The starting design is a 69-residue minibinder that lays its third strand alongside a strand of its target, a putative nickel-responsive regulator from unclassified Candidatus Bathyarchaeota. Its first two strands rest against a neighbouring target helix.

Target sequence: MKGKGVVRFSVSTNPNLLEDFDQAIRRLGYDRSKAIQAAMRNYLGELKLSEGVGLVAGALVVLYNHGTVGLEGKLTDIQHEFQHLITSTLHVHLTEDVCLEIIAVRGQVKETRELAQKIMVQRGVMQLKLALVHP

Starting design: GVKLKVYLYKGVLYAIITFNYDGLKVENRHVIKGPLDEIIPMPYYDEKKKEFETLRLTVKEIREILKSQ

Folding the sequences together gives this model.
Amino acid sequence: MKGKGVVRFSVSTNPNLLEDFDQAIRRLGYDRSKAIQAAMRNYLGELKLSEGVGLVAGALVVLYNHGTVGLEGKLTDIQHEFQHLITSTLHVHLTEDVCLEIIAVRGQVKETRELAQKIMVQRGVMQLKLALVHP
Amino acid sequence: GVKLKVYLYKGVLYAIITFNYDGLKVENRHVIKGPLDEIIPMPYYDEKKKEFETLRLTVKEIREILKSQ
Repeated sequence: MKGKGVVRFSVSTNPNLLEDFDQAIRRLGYDRSKAIQAAMRNYLGELKLSEGVGLVAGALVVLYNHGTVGLEGKLTDIQHEFQHLITSTLHVHLTEDVCLEIIAVRGQVKETRELAQKIMVQRGVMQLKLALVHP
Repeated sequence: GVKLKVYLYKGVLYAIITFNYDGLKVENRHVIKGPLDEIIPMPYYDEKKKEFETLRLTVKEIREILKSQ
């Protein structure tokens, strides 16, 4: 692979947006160039998730009613069906009635989305959030 | 304290490490796959040391625990 080093470009922006951006990235220890490149990579990653392609890693965060009859068995069976993309599942009893499950995943975004959809539709599932990145 | 349970479910090997952290009971269920010599890192919180630790077992060792339970 032969690189050409760097290219330079310029961007017009709302002054308040740039001020807010610079202030935020200073807290992270990034200079502007590094931060913009990271933002570009994140944007491209989001486009790939929107298109349903690519390898991803991350987590499904599931909040569900512990007392729903048969739900834990169904969640276990669904996760078994998708075990090829699951590394581990963290289960926390938040209250007497509410459980949190965090399902660590690595695989194709299409399959990860299918897993999320199958869980989301189960009666007793209260919330599901998907947090994915490109490795 | 910390507990480890190993079980087979529909042909897939799982290891659950259970511990307490910040007043919550936490169970982390690991899917055990790979060659027999692969090391599976299983983090947990050691309440006595007040530190996170990692139990490291090979796939082979996890399979041996299954047989002894």

Binder residues Glu27, Arg29 and Val31 form backbone hydrogen bonds with the target's His91, Thr89 and Thr87. At the helix, binder residues Tyr9, Lys10, Val12 and Tyr14 gather around target His80. Every structure and every verdict on binding here comes from computation, not from experiment. All substitutions are made in the working design, the best binder so far.

Round 1. Binder Gly1 has no lasting target contact, while Val26 lies against target Leu90 and Val92. What does G1E/V26I do?

Prediction: The effect is neutral. Glu1 finds no steady partner and Ile26 meets the same hydrophobic pair, so the extra methylene seems to add little.

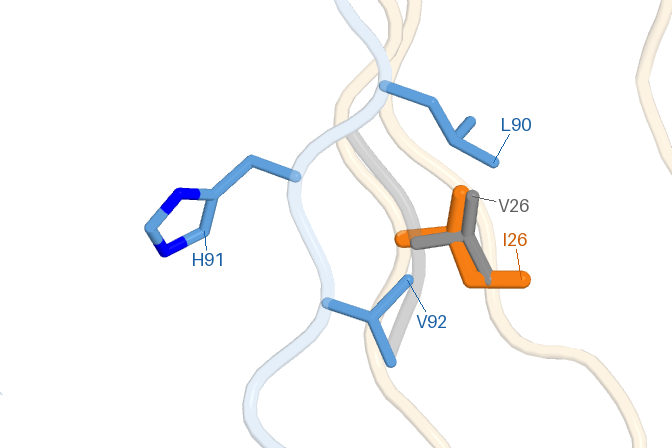
V26I beside target Leu90, His91 and Val92, with the old side chain gray, the new one orange and target residues blue. Only one of the repeated predictions is pictured each time, with dashes for its possible hydrogen bonds; the discussion ignores those that don't recur across predictions.

Round 2. Binder Lys25, on the third strand, only grazes target His91, Val92 and His93. Does K25Q matter?

Prediction: The score is about level. Gln25 is just as peripheral, suggesting that the charge matters little here, and binder Arg29 loses its packing against target Thr89 at no evident cost.

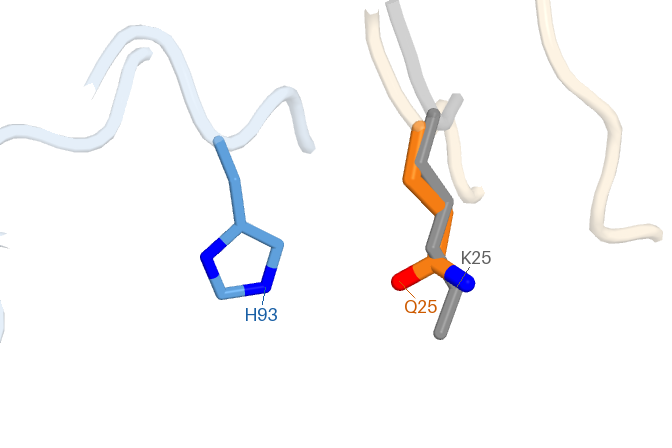
K25Q near target His93.

Round 3. Neither Pro43, in the binder's fourth strand, nor Arg63, in its helix, keeps contact with the target. What comes of P43I/R63Y?

Prediction: Essentially no change. Both new side chains also stay off the interface, which probably explains it.

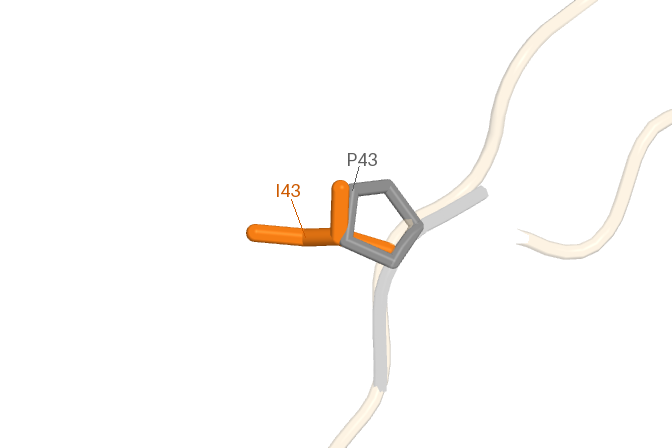
P43I, with no target residue close enough to draw.

Round 4. Binder Val26 still sits on target Leu90 and Val92. How does V26I fare alone?

Prediction: It roughly ties with the working design, which remains the starting sequence. Ile26 touches Leu90 but not Val92, and binder Arg29 no longer rests on target Thr89. A slightly longer branched chain apparently fits no better.

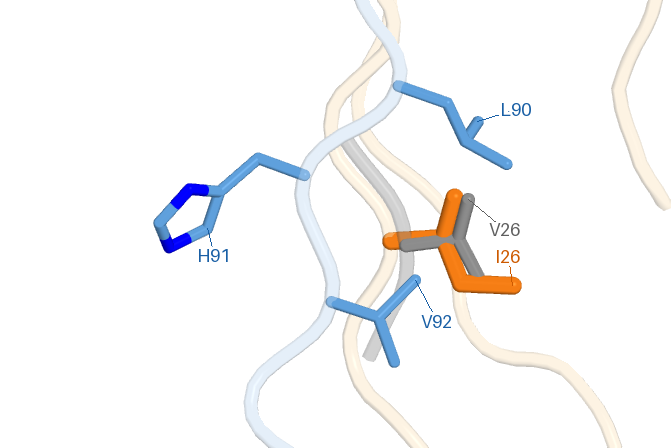
V26I with target Leu90, His91 and Val92.

Round 5. Binder Tyr9, on the first strand, leans on target Thr76 and His80 and hydrogen-bonds to Asp77, while binder Val26 covers target Leu90 and Val92. What about Y9R/V26Y?

Prediction: The pair is superior by the score and enters the working design. Arg9 lies against Asp77 and His80 and takes over the Asp77 salt bridge from binder Lys10, while Tyr26 keeps both hydrophobic partners. Binder Tyr14 and Leu24 gain packing against target His80 and Leu94 respectively, and Arg29 loses it against target Thr89. Charge pairing and a broader ring could each help, but their shares cannot be separated.

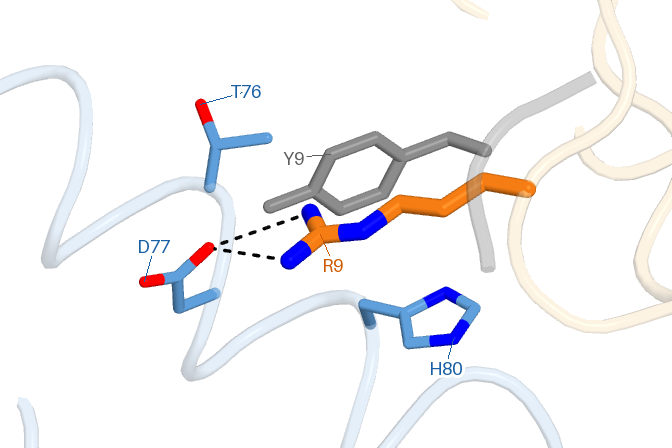
Y9R with target Thr76, Asp77 and His80.

Round 6. Binder Arg9 now engages target Asp77 and His80, and Val12, on the second strand, nestles against target His80 and Gln83. What follows from R9Q/V12S?

Prediction: The effect is strongly negative, and the binder can no longer be placed reliably on the target. Removing a charge and a nonpolar contact together may undo the hold on the helix, though either could dominate.

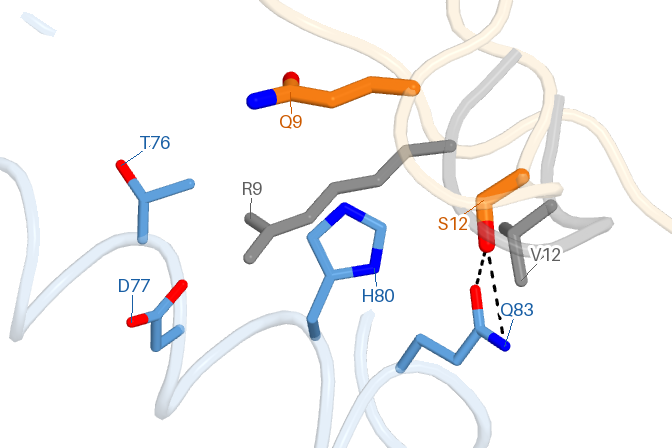
R9Q/V12S with target Thr76, Asp77, His80 and Gln83.

Round 7. Binder Glu27 pairs with target His91 through its backbone. Does E27S make a difference?

Prediction: The effect is positive, and Ser27 is carried forward. The backbone bond persists, while packing lapses between binder Arg9 and target Asp77 and between binder Leu24 and target Leu94. These contacts do not explain the gain.

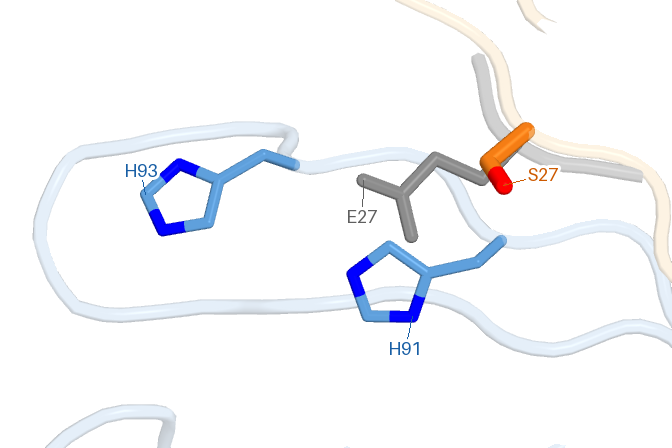
E27S beside target His91 and His93.

Round 8. Binder Val12 touches target His80 and Gln83. How is V12M received?

Prediction: It is far inferior by the score. Met12 keeps only Gln83, and binder Arg9 and Tyr14 also stop packing against His80, although Lys10 regains its salt bridge to target Asp77. Methionine is nonpolar too, so its length probably disturbs the cluster around His80.

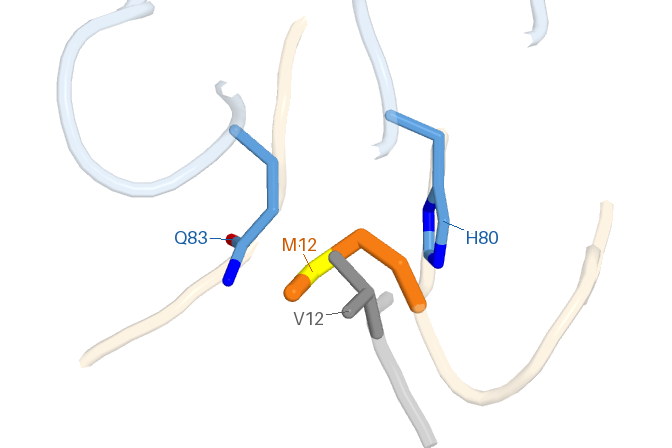
V12M with target His80 and Gln83.

Round 9. Binder Lys25 skims target His91, Val92 and His93. What does K25R bring?

Prediction: The effect is neutral, so lysine stays. Arg25 makes the same faint contact, and its larger charged group seems to find no partner.

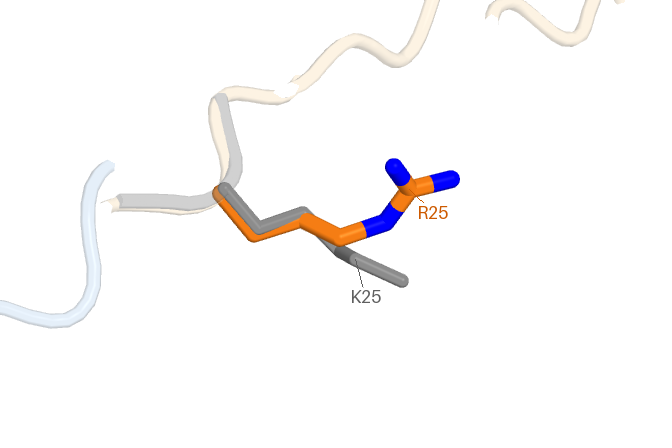
K25R, with no target residue near enough to show.

Round 10. Binder Lys33, in a loop, hydrogen-bonds to the backbone of target Gln83 and His84. What happens with K33R?

Prediction: By the score this variant is superior, and it becomes the working design. Arg33 bonds to the backbone of Gln83 and Ile86. Its guanidinium group spreads hydrogen-bond donors more widely than lysine's amine, which may suit the spacing of these carbonyls.

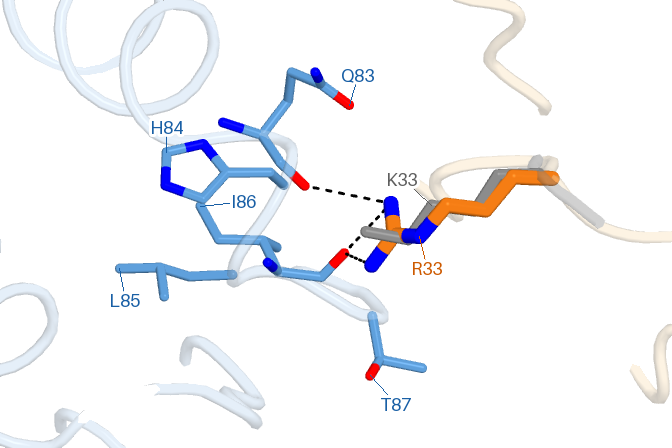
K33R with target Gln83, His84, Leu85, Ile86 and Thr87.

Round 11. Binder Val12 rests on target His80 and Gln83, and Arg33 holds the target backbone at Gln83 and Ile86. Where does V12N/R33L lead?

Prediction: To a large negative effect, with no dependable bound arrangement. Leucine's side chain cannot donate hydrogen bonds, and asparagine makes a packing position polar. Either or both could be responsible.

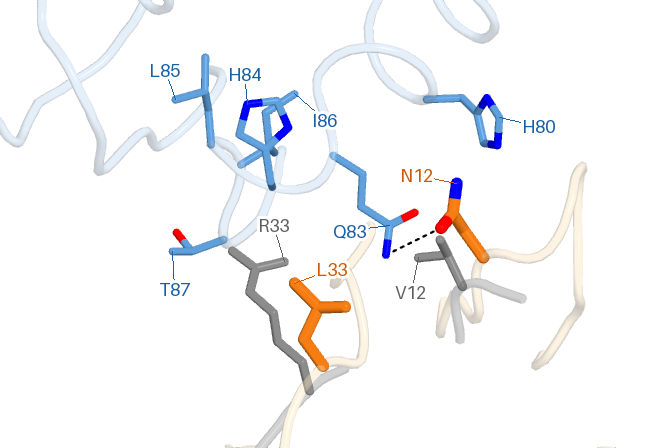
V12N/R33L with target His80 and Gln83 through Thr87.

Round 12. In the working design, Lys25 now makes a backbone hydrogen bond with target His93, and Val12 still meets target His80 and Gln83. What of V12Q/K25W?

Prediction: The pair is much inferior by the score. Gln12 contacts only Gln83, and Trp25 loses the backbone bond, merely brushing the target strand. Binder Arg9 and Tyr14 lose their packing against His80, while Arg33 gains some against target His84. The resemblance to V12M points toward position 12, without clearing the tryptophan.

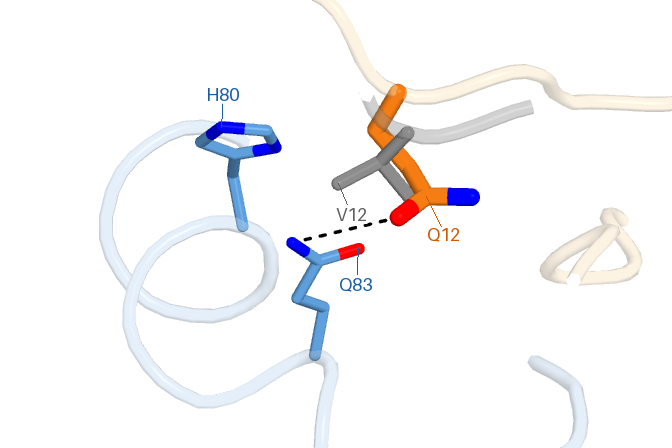
V12Q with target His80 and Gln83.

Round 13. With binder Lys25 paired to the backbone of target His93, how does K25R fare in this setting?

Prediction: The score hardly moves, and lysine is retained. Arg25 lacks that bond and only grazes target His91, Val92 and His93, so the bond seems to contribute little.

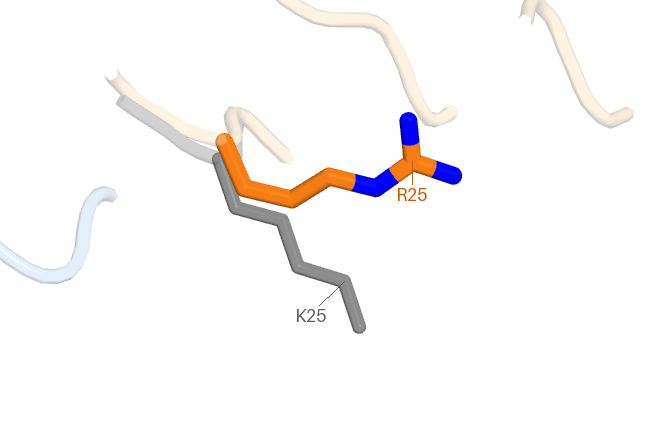
K25R, with no target residue within drawing distance.

Round 14. Binder Val31, on the third strand, presses against target Ile86 and pairs with the backbone of Thr87. What does V31Q do?

Prediction: Its effect is sharply negative. Gln31 keeps the backbone pairing but leaves Ile86 to lie against target Gln83 and bond to its backbone. Binder Arg9 loses its packing and Tyr14 its hydrogen bond with target His80, and binder Val12 parts from Gln83. The new polar contact seems a poor trade for the hydrophobic one.

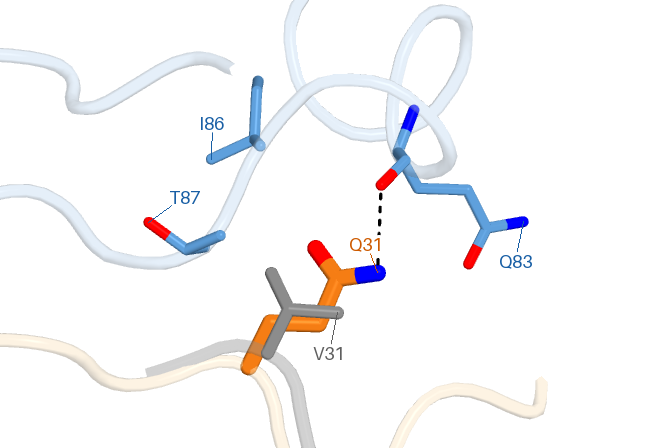
V31Q with target Gln83, Ile86 and Thr87.

Round 15. Starting again from binder Val31, against target Ile86 and Thr87, what about V31R?

Prediction: This too is far inferior by the score. Arg31 keeps the Thr87 pairing and both touches and hydrogen-bonds to target Gln83, but leaves Ile86, and binder Arg33 loses its bond there as well. Both long polar replacements abandon Ile86, suggesting that this nonpolar contact matters.

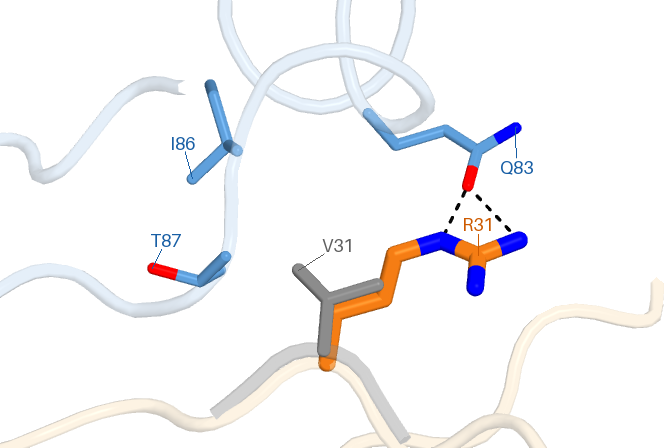
V31R with target Gln83, Ile86 and Thr87.

Round 16. Binder Tyr26 lies across target Leu90 and Val92. How does Y26H compare?

Prediction: The effect is negative. His26 touches the same pair, and binder Arg9 regains packing against target Asp77, so no lost contact accounts for it. A smaller, more polar ring may cover this hydrophobic patch less well.

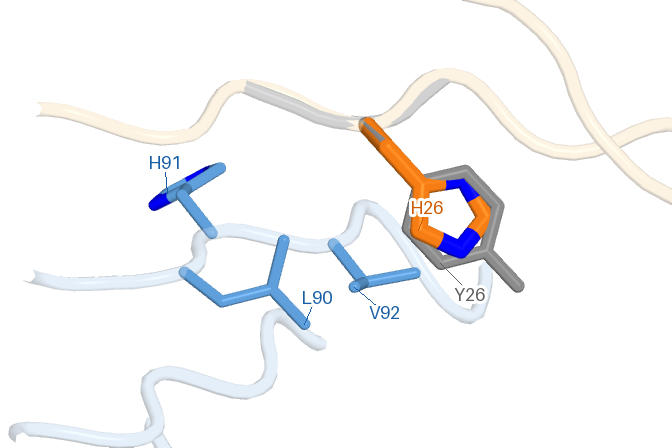
Y26H with target Leu90, His91 and Val92.

Round 17. Binder Asn28, midway along the third strand, rests on target Leu90. Does N28E change anything?

Prediction: The result is about even, and asparagine stays. Glu28 keeps Leu90 and adds packing and a hydrogen bond with target Ser88. The cost of drawing a carboxylate away from water may cancel that gain.

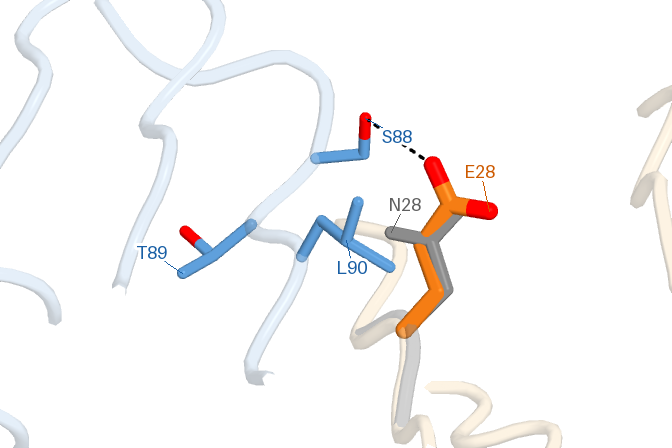
N28E with target Ser88, Thr89 and Leu90.

The best design overall carries Y9R/V26Y/E27S/K33R and is far superior to the start by the score, with a confidently predicted interface.

Final design: GVKLKVYLRKGVLYAIITFNYDGLKYSNRHVIRGPLDEIIPMPYYDEKKKEFETLRLTVKEIREILKSQ

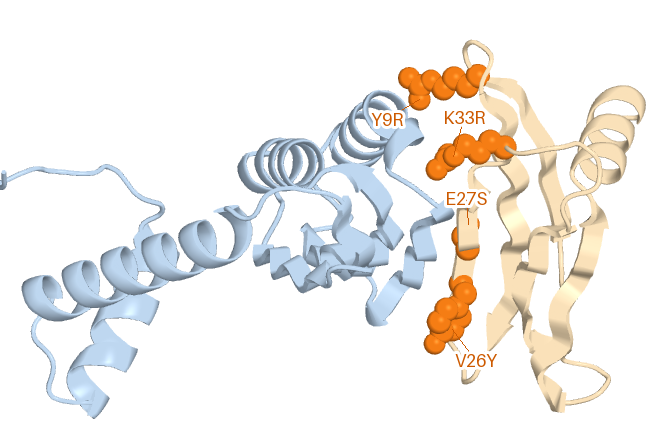
The final complex, with the target pale blue, the binder pale orange and side chains that differ from the start as orange spheres.

What, then, does this target want from a binder? The predictions favor a strand that pairs with target Thr87, Thr89 and His91 through binder positions 31, 29 and 27. Along it, they favor compact, nonpolar Val31 against target Ile86, tyrosine rather than histidine at 26 over target Leu90 and Val92, and serine over glutamate at 27. Just beyond it, Arg33 offers hydrogen bonds to the target backbone. At the helix, they favor binder Val12 and Tyr14 around target His80, with Arg9 bridging to target Asp77, although that arginine is never tested alone.

The substitutions tried away from the interface, glutamine or arginine at 25 and glutamate at 28 make little predicted difference. The clearest things to avoid are long or polar side chains at 12 and 31, where every variant that gives up valine shows a large loss in predicted binding.